# Binder substitutions against TsaE, one mutant at a time

The target is the bacterial tRNA threonylcarbamoyladenosine biosynthesis protein TsaE.

Target sequence: MEERSIQIVTRSAKQTEEIGRLLGGLAEPGDLYLLVGELGAGKTTLARGIARGLGIEGYLTSPTFTLVNEYEGRLPFYHIDLYRLEGLGEVMDLGFEEYLSGRGVTAIEWPEKAEGLLPESYLLISLDAPSVNRRRIDFRAEGARYEELMDQLARRLKS

Starting binder sequence: QYPDNEDIPLGPDTTSDTVRGWLAELRRAYRRSPKTPEDTAFAIYLYRRYSRAFRRVIAREAAAR

In silico complex, binder last:
Amino acid sequence: MEERSIQIVTRSAKQTEEIGRLLGGLAEPGDLYLLVGELGAGKTTLARGIARGLGIEGYLTSPTFTLVNEYEGRLPFYHIDLYRLEGLGEVMDLGFEEYLSGRGVTAIEWPEKAEGLLPESYLLISLDAPSVNRRRIDFRAEGARYEELMDQLARRLKS
Amino acid sequence: QYPDNEDIPLGPDTTSDTVRGWLAELRRAYRRSPKTPEDTAFAIYLYRRYSRAFRRVIAREAAAR
Repeated sequence: MEERSIQIVTRSAKQTEEIGRLLGGLAEPGDLYLLVGELGAGKTTLARGIARGLGIEGYLTSPTFTLVNEYEGRLPFYHIDLYRLEGLGEVMDLGFEEYLSGRGVTAIEWPEKAEGLLPESYLLISLDAPSVNRRRIDFRAEGARYEELMDQLARRLKS
Repeated sequence: QYPDNEDIPLGPDTTSDTVRGWLAELRRAYRRSPKTPEDTAFAIYLYRRYSRAFRRVIAREAAAR
């Protein structure tokens, strides 16, 4: 069976950020991007790129300890890191459903911590680090919006 | 053993504030629960349904403007 996926290898943090920038340029209200990978795989670098593609400037910090950082660009951008999430109670106290309500763009690091609590449609972005300077980024669509987003991304990568 | 594929029916009077109320009540009930695996599975089930309802109502309210 053919699967809708795109795989990209980058050779620097700058290249990883540029992939994020392309994605942020294509973002629409309600977009949900799930970023999976080990520590150091480039998830936060990609998220910074997404913010740049939304026109967000300035210093962007990792939300590992804050759980959520909120930014205003072309669309609201919610950068969420669930690494420290301890359970369903914290999900509900955070008001997680409000970030997913369709007004902005949400990028979630460590989304497996909220397994079973996320919408059924999203772009899954898997990152790993085959070497110190290289990152492998794999995109997989879940749902019609994200299939179209992947088509748009593929066209941008060819041009 | 809850059905996974059924949405909560939304009446014409259901607003985003209505669904926020459902989510608030779920949060309160879960805080008081003993947190057994069964309690948590049921809370996850309802949270998923209420969150989907919330997104549907928000979209409906936006389309009405």

Every structure and every binding effect described here is computed, not measured, and could be wrong.

1. The first mutant carries one substitution, leucine 23 to phenylalanine, in the binder's first helix. Leu23 lies against target Glu97, on a helix. The change is predicted to stabilize the complex, and the mutant becomes the running best. Phe23 stays against Glu97, probably covering it with a larger surface. Elsewhere, binder Ile58 gains contact with target Arg103, while binder Arg52 loses its salt bridge with target Glu120.

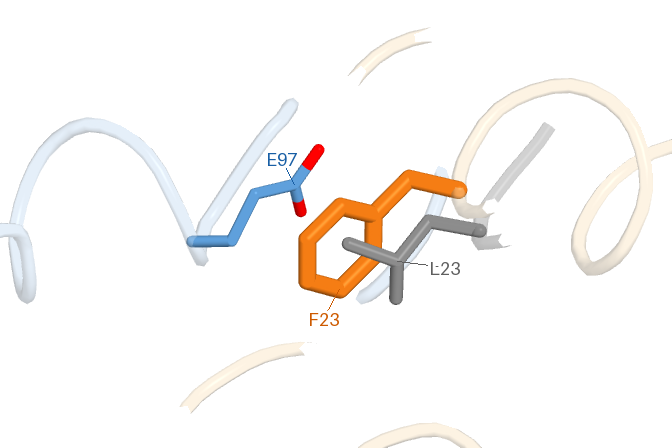
Leucine 23 to phenylalanine beside target Glu97, with the old side chain in gray, the new one in orange and the target in blue. Here and below, any dashes link polar atoms that lie close in one sampled model; only those that persist from model to model count as bonds in the text.

2. The next mutant combines proline 37 to glutamate and alanine 62 to glutamate, both in the binder's second helix. Neither original residue has a steady contact with the target. Computed binding stays about level, so the running best is kept. Glu37 still reaches nothing, and Glu62 only grazes target Arg103. The charges are opposite, but so light a contact probably adds little. Binder Tyr47 also loses its contact with target Glu97.

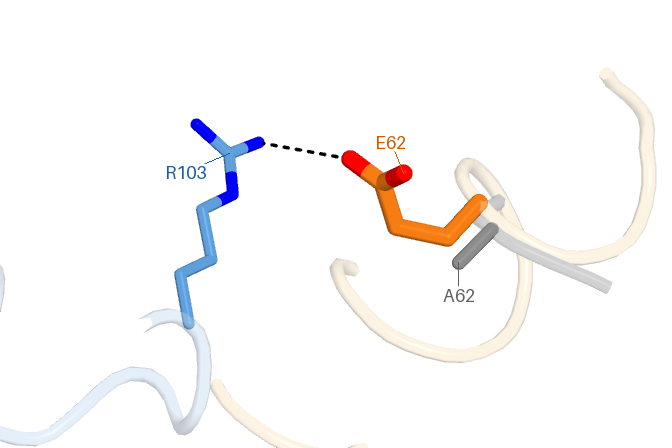
Alanine 62 to glutamate, near target Arg103.

3. Threonine 40 to aspartate and alanine 62 to aspartate come together, again in the second helix. Thr40 just brushes target Leu88, and Ala62 has no steady contact. By the model, this mutant is more likely to bind than the running best, and it takes over that place. Asp62 forms a salt bridge with target Arg103, a natural pairing of opposite charges, and Asp40 rests more firmly against Leu88. Binder Tyr30, Ala43 and Ile44 also gain contacts, with target Leu88, Met92 and Leu117 respectively. The two substitutions are not tested apart, so neither can claim the gain.

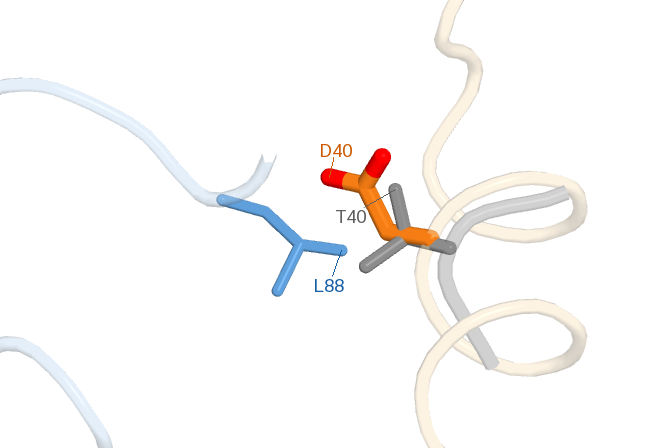
Threonine 40 to aspartate, near target Leu88.

4. Here leucine 26 becomes valine, in the first helix. Leu26 makes only slight contact with target Met92. The model sees no real difference in binding, and the running best stays in place. Val26 touches Met92 just as lightly. Swapping one greasy side chain for a slightly smaller one probably changes little where the contact is already thin.

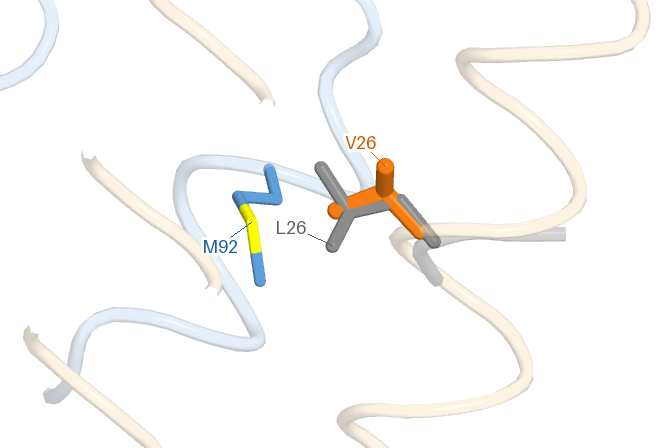
Leucine 26 to valine, near target Met92.

5. This mutant returns to position 23, with phenylalanine 23 to asparagine. In the running best, Phe23 lies against target Glu97. The substitution is predicted to destabilize the complex, and it is not carried forward. Asn23 does form a hydrogen bond to Glu97, but it is smaller and has no aromatic ring. The likely reading is that one polar contact does not repay the lost bulk.

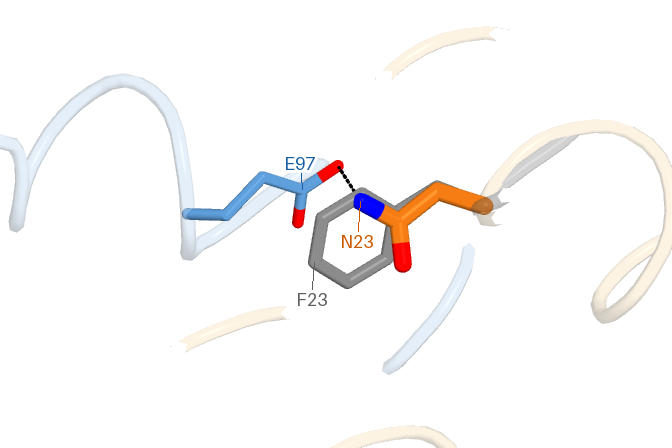
Phenylalanine 23 to asparagine, facing target Glu97.

6. Two first-helix substitutions are paired: arginine 27 to asparagine and tyrosine 30 to histidine. The side chain of Arg27 hydrogen-bonds to the backbone of target Met92, lies against Met92, and forms a salt bridge with target Glu97. Tyr30 covers target Leu88, Gly89 and Met92. Computed binding goes down sharply, and the running best stands. Asn27 keeps only its contact with Met92, and His30 no longer reaches Gly89. Asparagine carries no charge to offer Glu97, which may be part of the loss, though the pair cannot be separated. Binder Ala43 and Tyr47 lose contacts as well, with Met92 and Glu97.

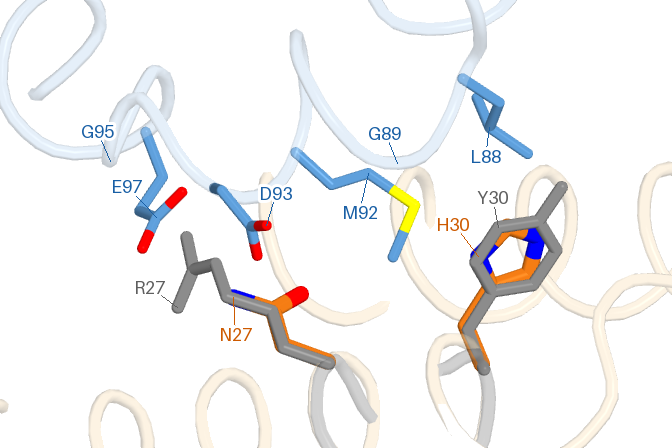
Arginine 27 to asparagine and tyrosine 30 to histidine, around target Leu88, Gly89, Met92 and Glu97.

7. Leucine 26 to tyrosine is joined by arginine 27 to glutamate. Leu26 makes light contact with target Met92, while Arg27 holds Met92 and Glu97 as before. The mutant is much less likely to bind, by the model, and is set aside. Neither new side chain has a position the model is sure of, so no contacts can be read. Glutamate at 27 would place a negative charge where a positive one had paired with Glu97, so repulsion is a reasonable suspicion. The effect of Tyr26 remains unknown.

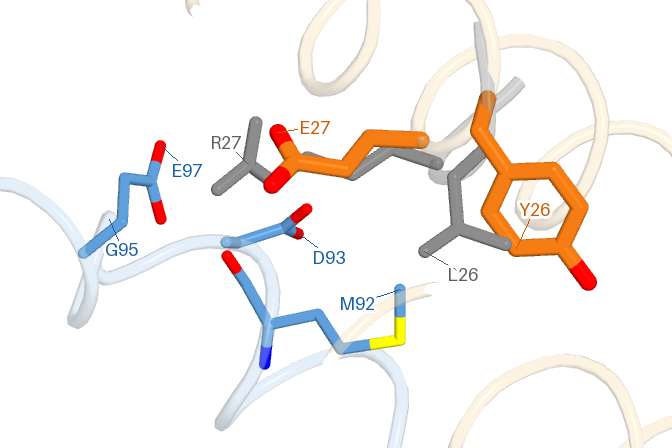
Leucine 26 to tyrosine and arginine 27 to glutamate, near target Met92, Asp93 and Glu97.

8. One substitution falls in each helix: phenylalanine 23 to aspartate in the first and alanine 43 to lysine in the second. Phe23 lies against target Glu97, and Ala43 against target Met92. The pair is predicted to destabilize the complex strongly, leaving the running best unchanged. Both new side chains are placed without confidence. Aspartate would bring a negative charge toward Glu97, and lysine a positive charge toward a greasy methionine; either could hurt, and the pair does not show which does.

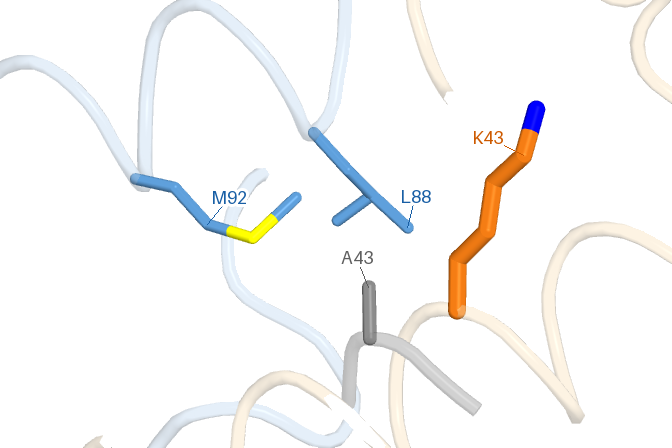
Alanine 43 to lysine, near target Leu88 and Met92.

9. Alanine 24 to aspartate, in the first helix, accompanies tyrosine 47 to phenylalanine, in the second. Ala24 has no steady target contact. Tyr47 covers target Met92, Phe96, Glu97 and Leu117, and also hydrogen-bonds to Glu97 and to its backbone. Computed binding goes up, and this double mutant becomes the running best. Phe47 keeps the broad contact but gives up both hydrogen bonds, while Asp24 still touches nothing. Binder Ala43 and Ile44 also lose contacts, with Met92 and Leu117. The contacts therefore do not explain the gain, nor do they show which substitution brings it.

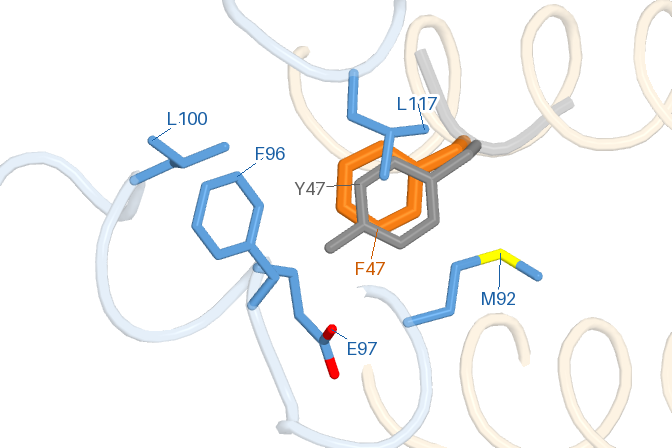
Tyrosine 47 to phenylalanine, among target Met92, Phe96, Glu97, Leu100 and Leu117.

10. Arginine 27 to threonine is tested alone. Arg27 still makes its hydrogen bond to the backbone of target Met92, its contact with that residue and its salt bridge with target Glu97. Without it, the complex is predicted to be far less stable, and the running best remains. Thr27 touches Met92 but has neither the hydrogen bond nor the salt bridge. Threonine is short and uncharged, so the loss of the charged pairing is a likely cause.

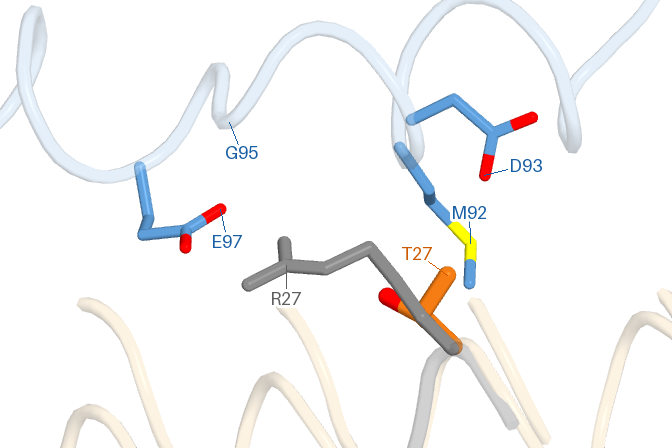
Arginine 27 to threonine, near target Met92, Asp93 and Glu97.

11. Phenylalanine 23 to isoleucine is combined with arginine 55 to valine. Phe23 lies against target Glu97; Arg55, in the second helix, lies against target Leu100 and Ser101. By the model, binding becomes much less likely, and the mutant is dropped. Ile23 still meets Glu97, but Val55 only skims Leu100 and Ser101, probably because it is shorter. Binder Ile44 and Arg48 gain contacts around target Gly116 and Leu117, while binder Leu26 loses Met92 and Phe47 loses Phe96 and Glu97. The blame cannot be divided between the two substitutions.

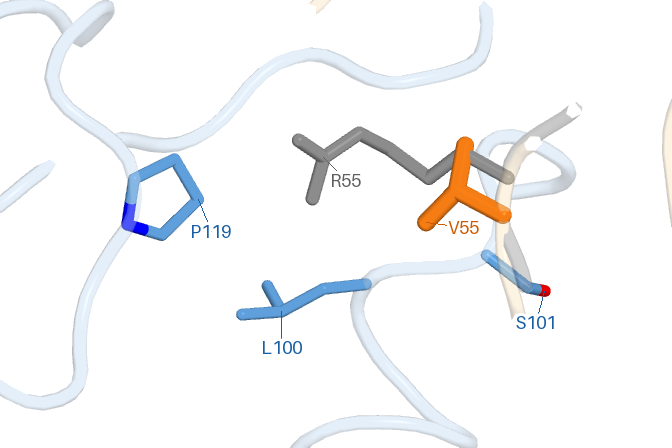
Arginine 55 to valine, near target Leu100, Ser101 and Pro119.

12. Arginine 27 to lysine comes with phenylalanine 54 to serine. Arg27 has its usual three interactions with target Met92 and Glu97. Phe54, in the second helix, covers target Glu97, Glu98 and Ser101. The prediction is a large loss of binding, so the running best holds. Lys27 reproduces all three interactions, whereas Ser54 merely grazes Ser101. The loss of the large aromatic ring is the more visible change, but lysine is not cleared, since it is never tried alone.

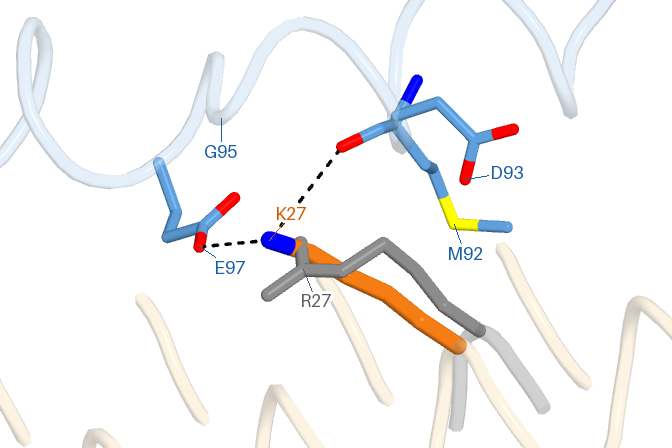
Arginine 27 to lysine, near target Met92, Asp93 and Glu97.

13. Position 27 changes alone again, this time arginine to glycine. The same hydrogen bond, contact and salt bridge to target Met92 and Glu97 are at stake. Computed binding falls steeply, and the substitution is not kept. Gly27, with no side chain, has no steady contact with the target, which probably accounts for much of the fall. Binder Arg20 also ends up close to target Arg103, a pairing of like charges.

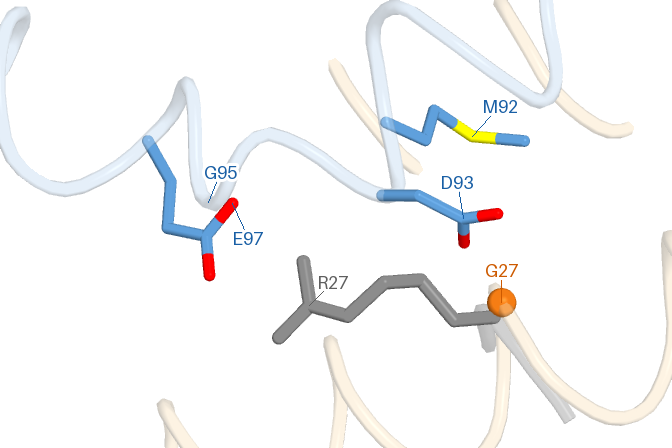
Arginine 27 to glycine, near target Met92, Asp93 and Glu97.

14. Phenylalanine 23 goes back to leucine, together with aspartate 40 to valine. Phe23 lies against target Glu97 and Asp40 against target Leu88. This combination is predicted to destabilize the complex badly, and the running best is retained. Leu23 still meets Glu97, but Val40 scarcely reaches Leu88. Contacts shift elsewhere too: binder Ile44 and Arg55 gain Leu117 and Pro119, while Leu26, Phe47 and Phe54 lose Met92, Glu97 and Ser101. Less aromatic surface at 23 may contribute, but the pair hides each share.

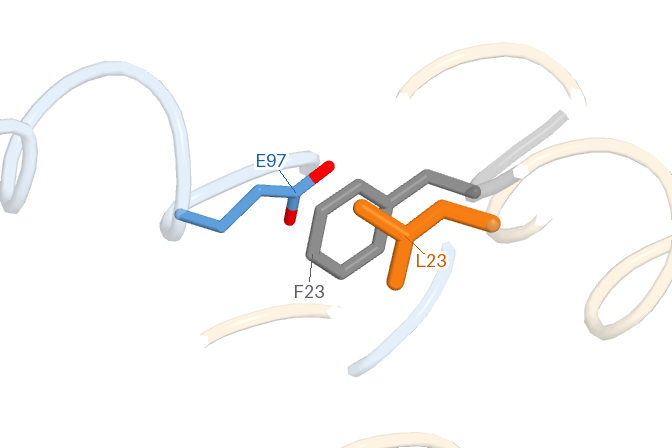
Phenylalanine 23 to leucine, against target Glu97.

15. Phenylalanine 23 to histidine is paired with arginine 27 to glutamate. The original residues both meet target Glu97, and Arg27 also holds target Met92. The mutant is far less likely to bind, by the model, and goes no further. Neither new side chain is placed with confidence. Glutamate 27 again reverses the charge that had paired with Glu97, a probable source of trouble, while the effect of histidine cannot be judged.

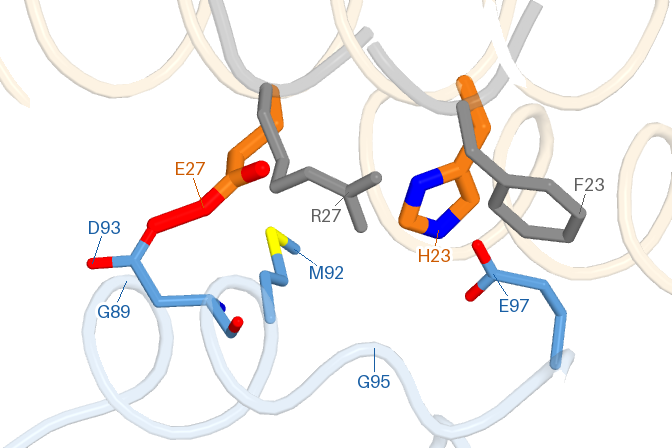
Phenylalanine 23 to histidine and arginine 27 to glutamate, near target Met92, Asp93 and Glu97.

16. Arginine 20 to tyrosine and leucine 26 to methionine both fall in the first helix. Arg20 forms a salt bridge with target Glu98, and Leu26 lies against target Met92. Computed binding drops by a wide margin, and the running best survives. Tyr20 swaps the salt bridge for a hydrogen bond to Glu98, and Met26 touches Met92 only lightly. Losing a positive charge opposite an acid is a plausible cost, though the two changes are not separated.

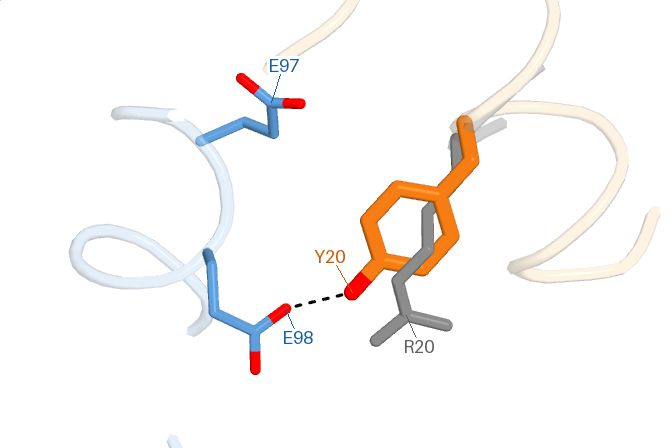
Arginine 20 to tyrosine, near target Glu97 and Glu98.

17. Arginine 32 to glutamate, in the first helix, joins phenylalanine 42 to leucine, in the second. Neither original residue has a steady target contact. The model places this mutant level with the running best, which is kept. The new residues touch nothing on the target either, in keeping with the small effect, although binder Arg20 now sits near target Arg103, like charge to like.

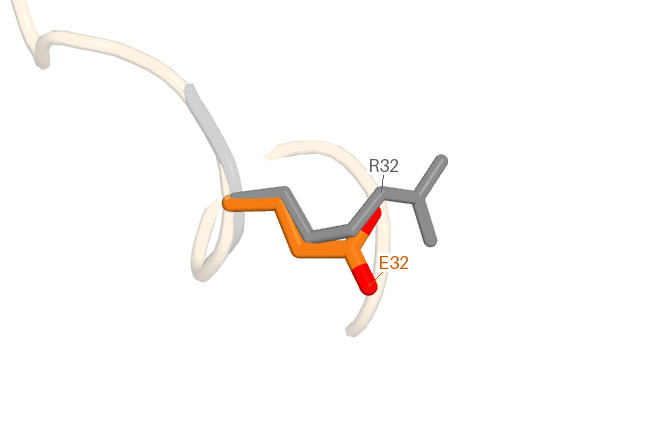
Arginine 32 to glutamate, with no target residue close by.

18. Alanine 43 to leucine is a single substitution in the second helix. Ala43 makes only faint contact with target Leu88 and Met92. The change is predicted to stabilize the complex, and the mutant replaces the running best. Leu43 settles firmly against both residues, as a larger greasy side chain plausibly would. Binder Arg20 and Phe47 also gain contacts, with Glu98 and Leu100, while Tyr30 gives up Leu88 and Met92.

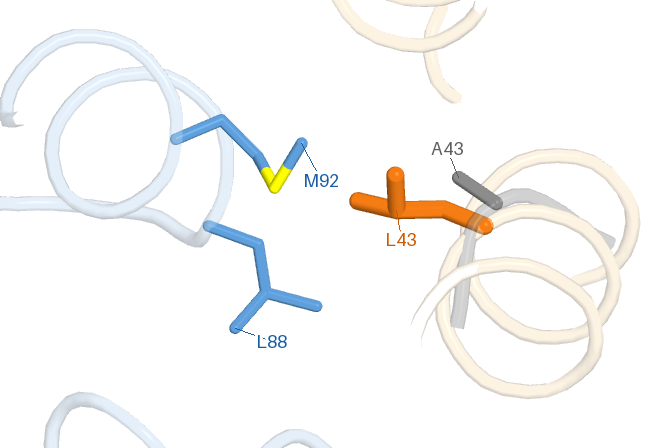
Alanine 43 to leucine, against target Leu88 and Met92.

This last mutant is the overall best, and the model expects it to bind far better than the starting design. It carries Phe23, Asp24, Asp40, Leu43, Phe47 and Asp62.

Final binder sequence: QYPDNEDIPLGPDTTSDTVRGWFDELRRAYRRSPKTPEDDAFLIYLFRRYSRAFRRVIAREDAAR

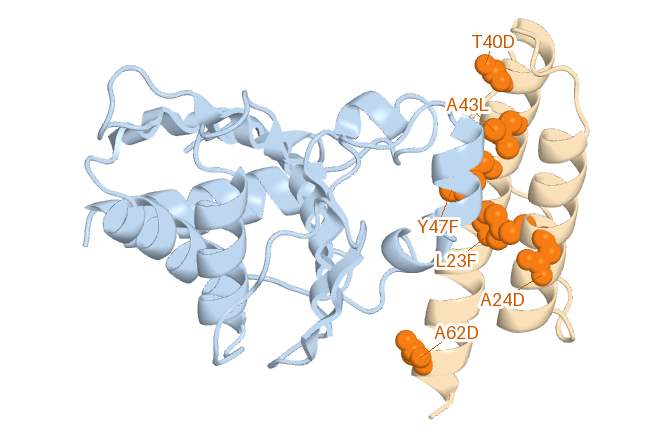
The whole final complex, with the target in pale blue, the binder in pale orange and the side chains that differ from the start as orange spheres.

## What this target wants from a binder

The predictions favor greasy bulk over target Leu88 and Met92. Leucine at binder position 43 shows this most cleanly, because it is tested alone. Phenylalanine at 47 spans Met92, Phe96, Glu97, Leu100 and Leu117, though its gain arrives alongside Asp24. Position 26 tolerates valine.

Beside target Glu97, position 23 favors phenylalanine: it improves on leucine alone, and asparagine alone is worse. Aspartate, isoleucine, leucine and histidine all fare badly there later, but always with a second change.

The target's acidic stretch, Asp93, Glu97 and Glu98, calls for positive charge. Arginine 27 is the clearest case, since threonine and glycine each cost a great deal on their own; lysine remains unresolved. Arginine 20 and arginine 31 pair with Glu98 and Asp93, but 20 is changed only in company and 31 never.

Around target Arg103, acids look suitable. Aspartate 62 belongs to a pair that helps, while glutamate there, in a different pair, makes no difference. At the far end, arginine 48 meets the backbone of Gly116 and Leu118 and pairs with Glu120, but it is never varied.

What the predictions advise against is removing arginine 27. Negative charge facing Glu97 and trimming phenylalanine 54 are also best avoided, with less certainty, because those changes are tested only in combination.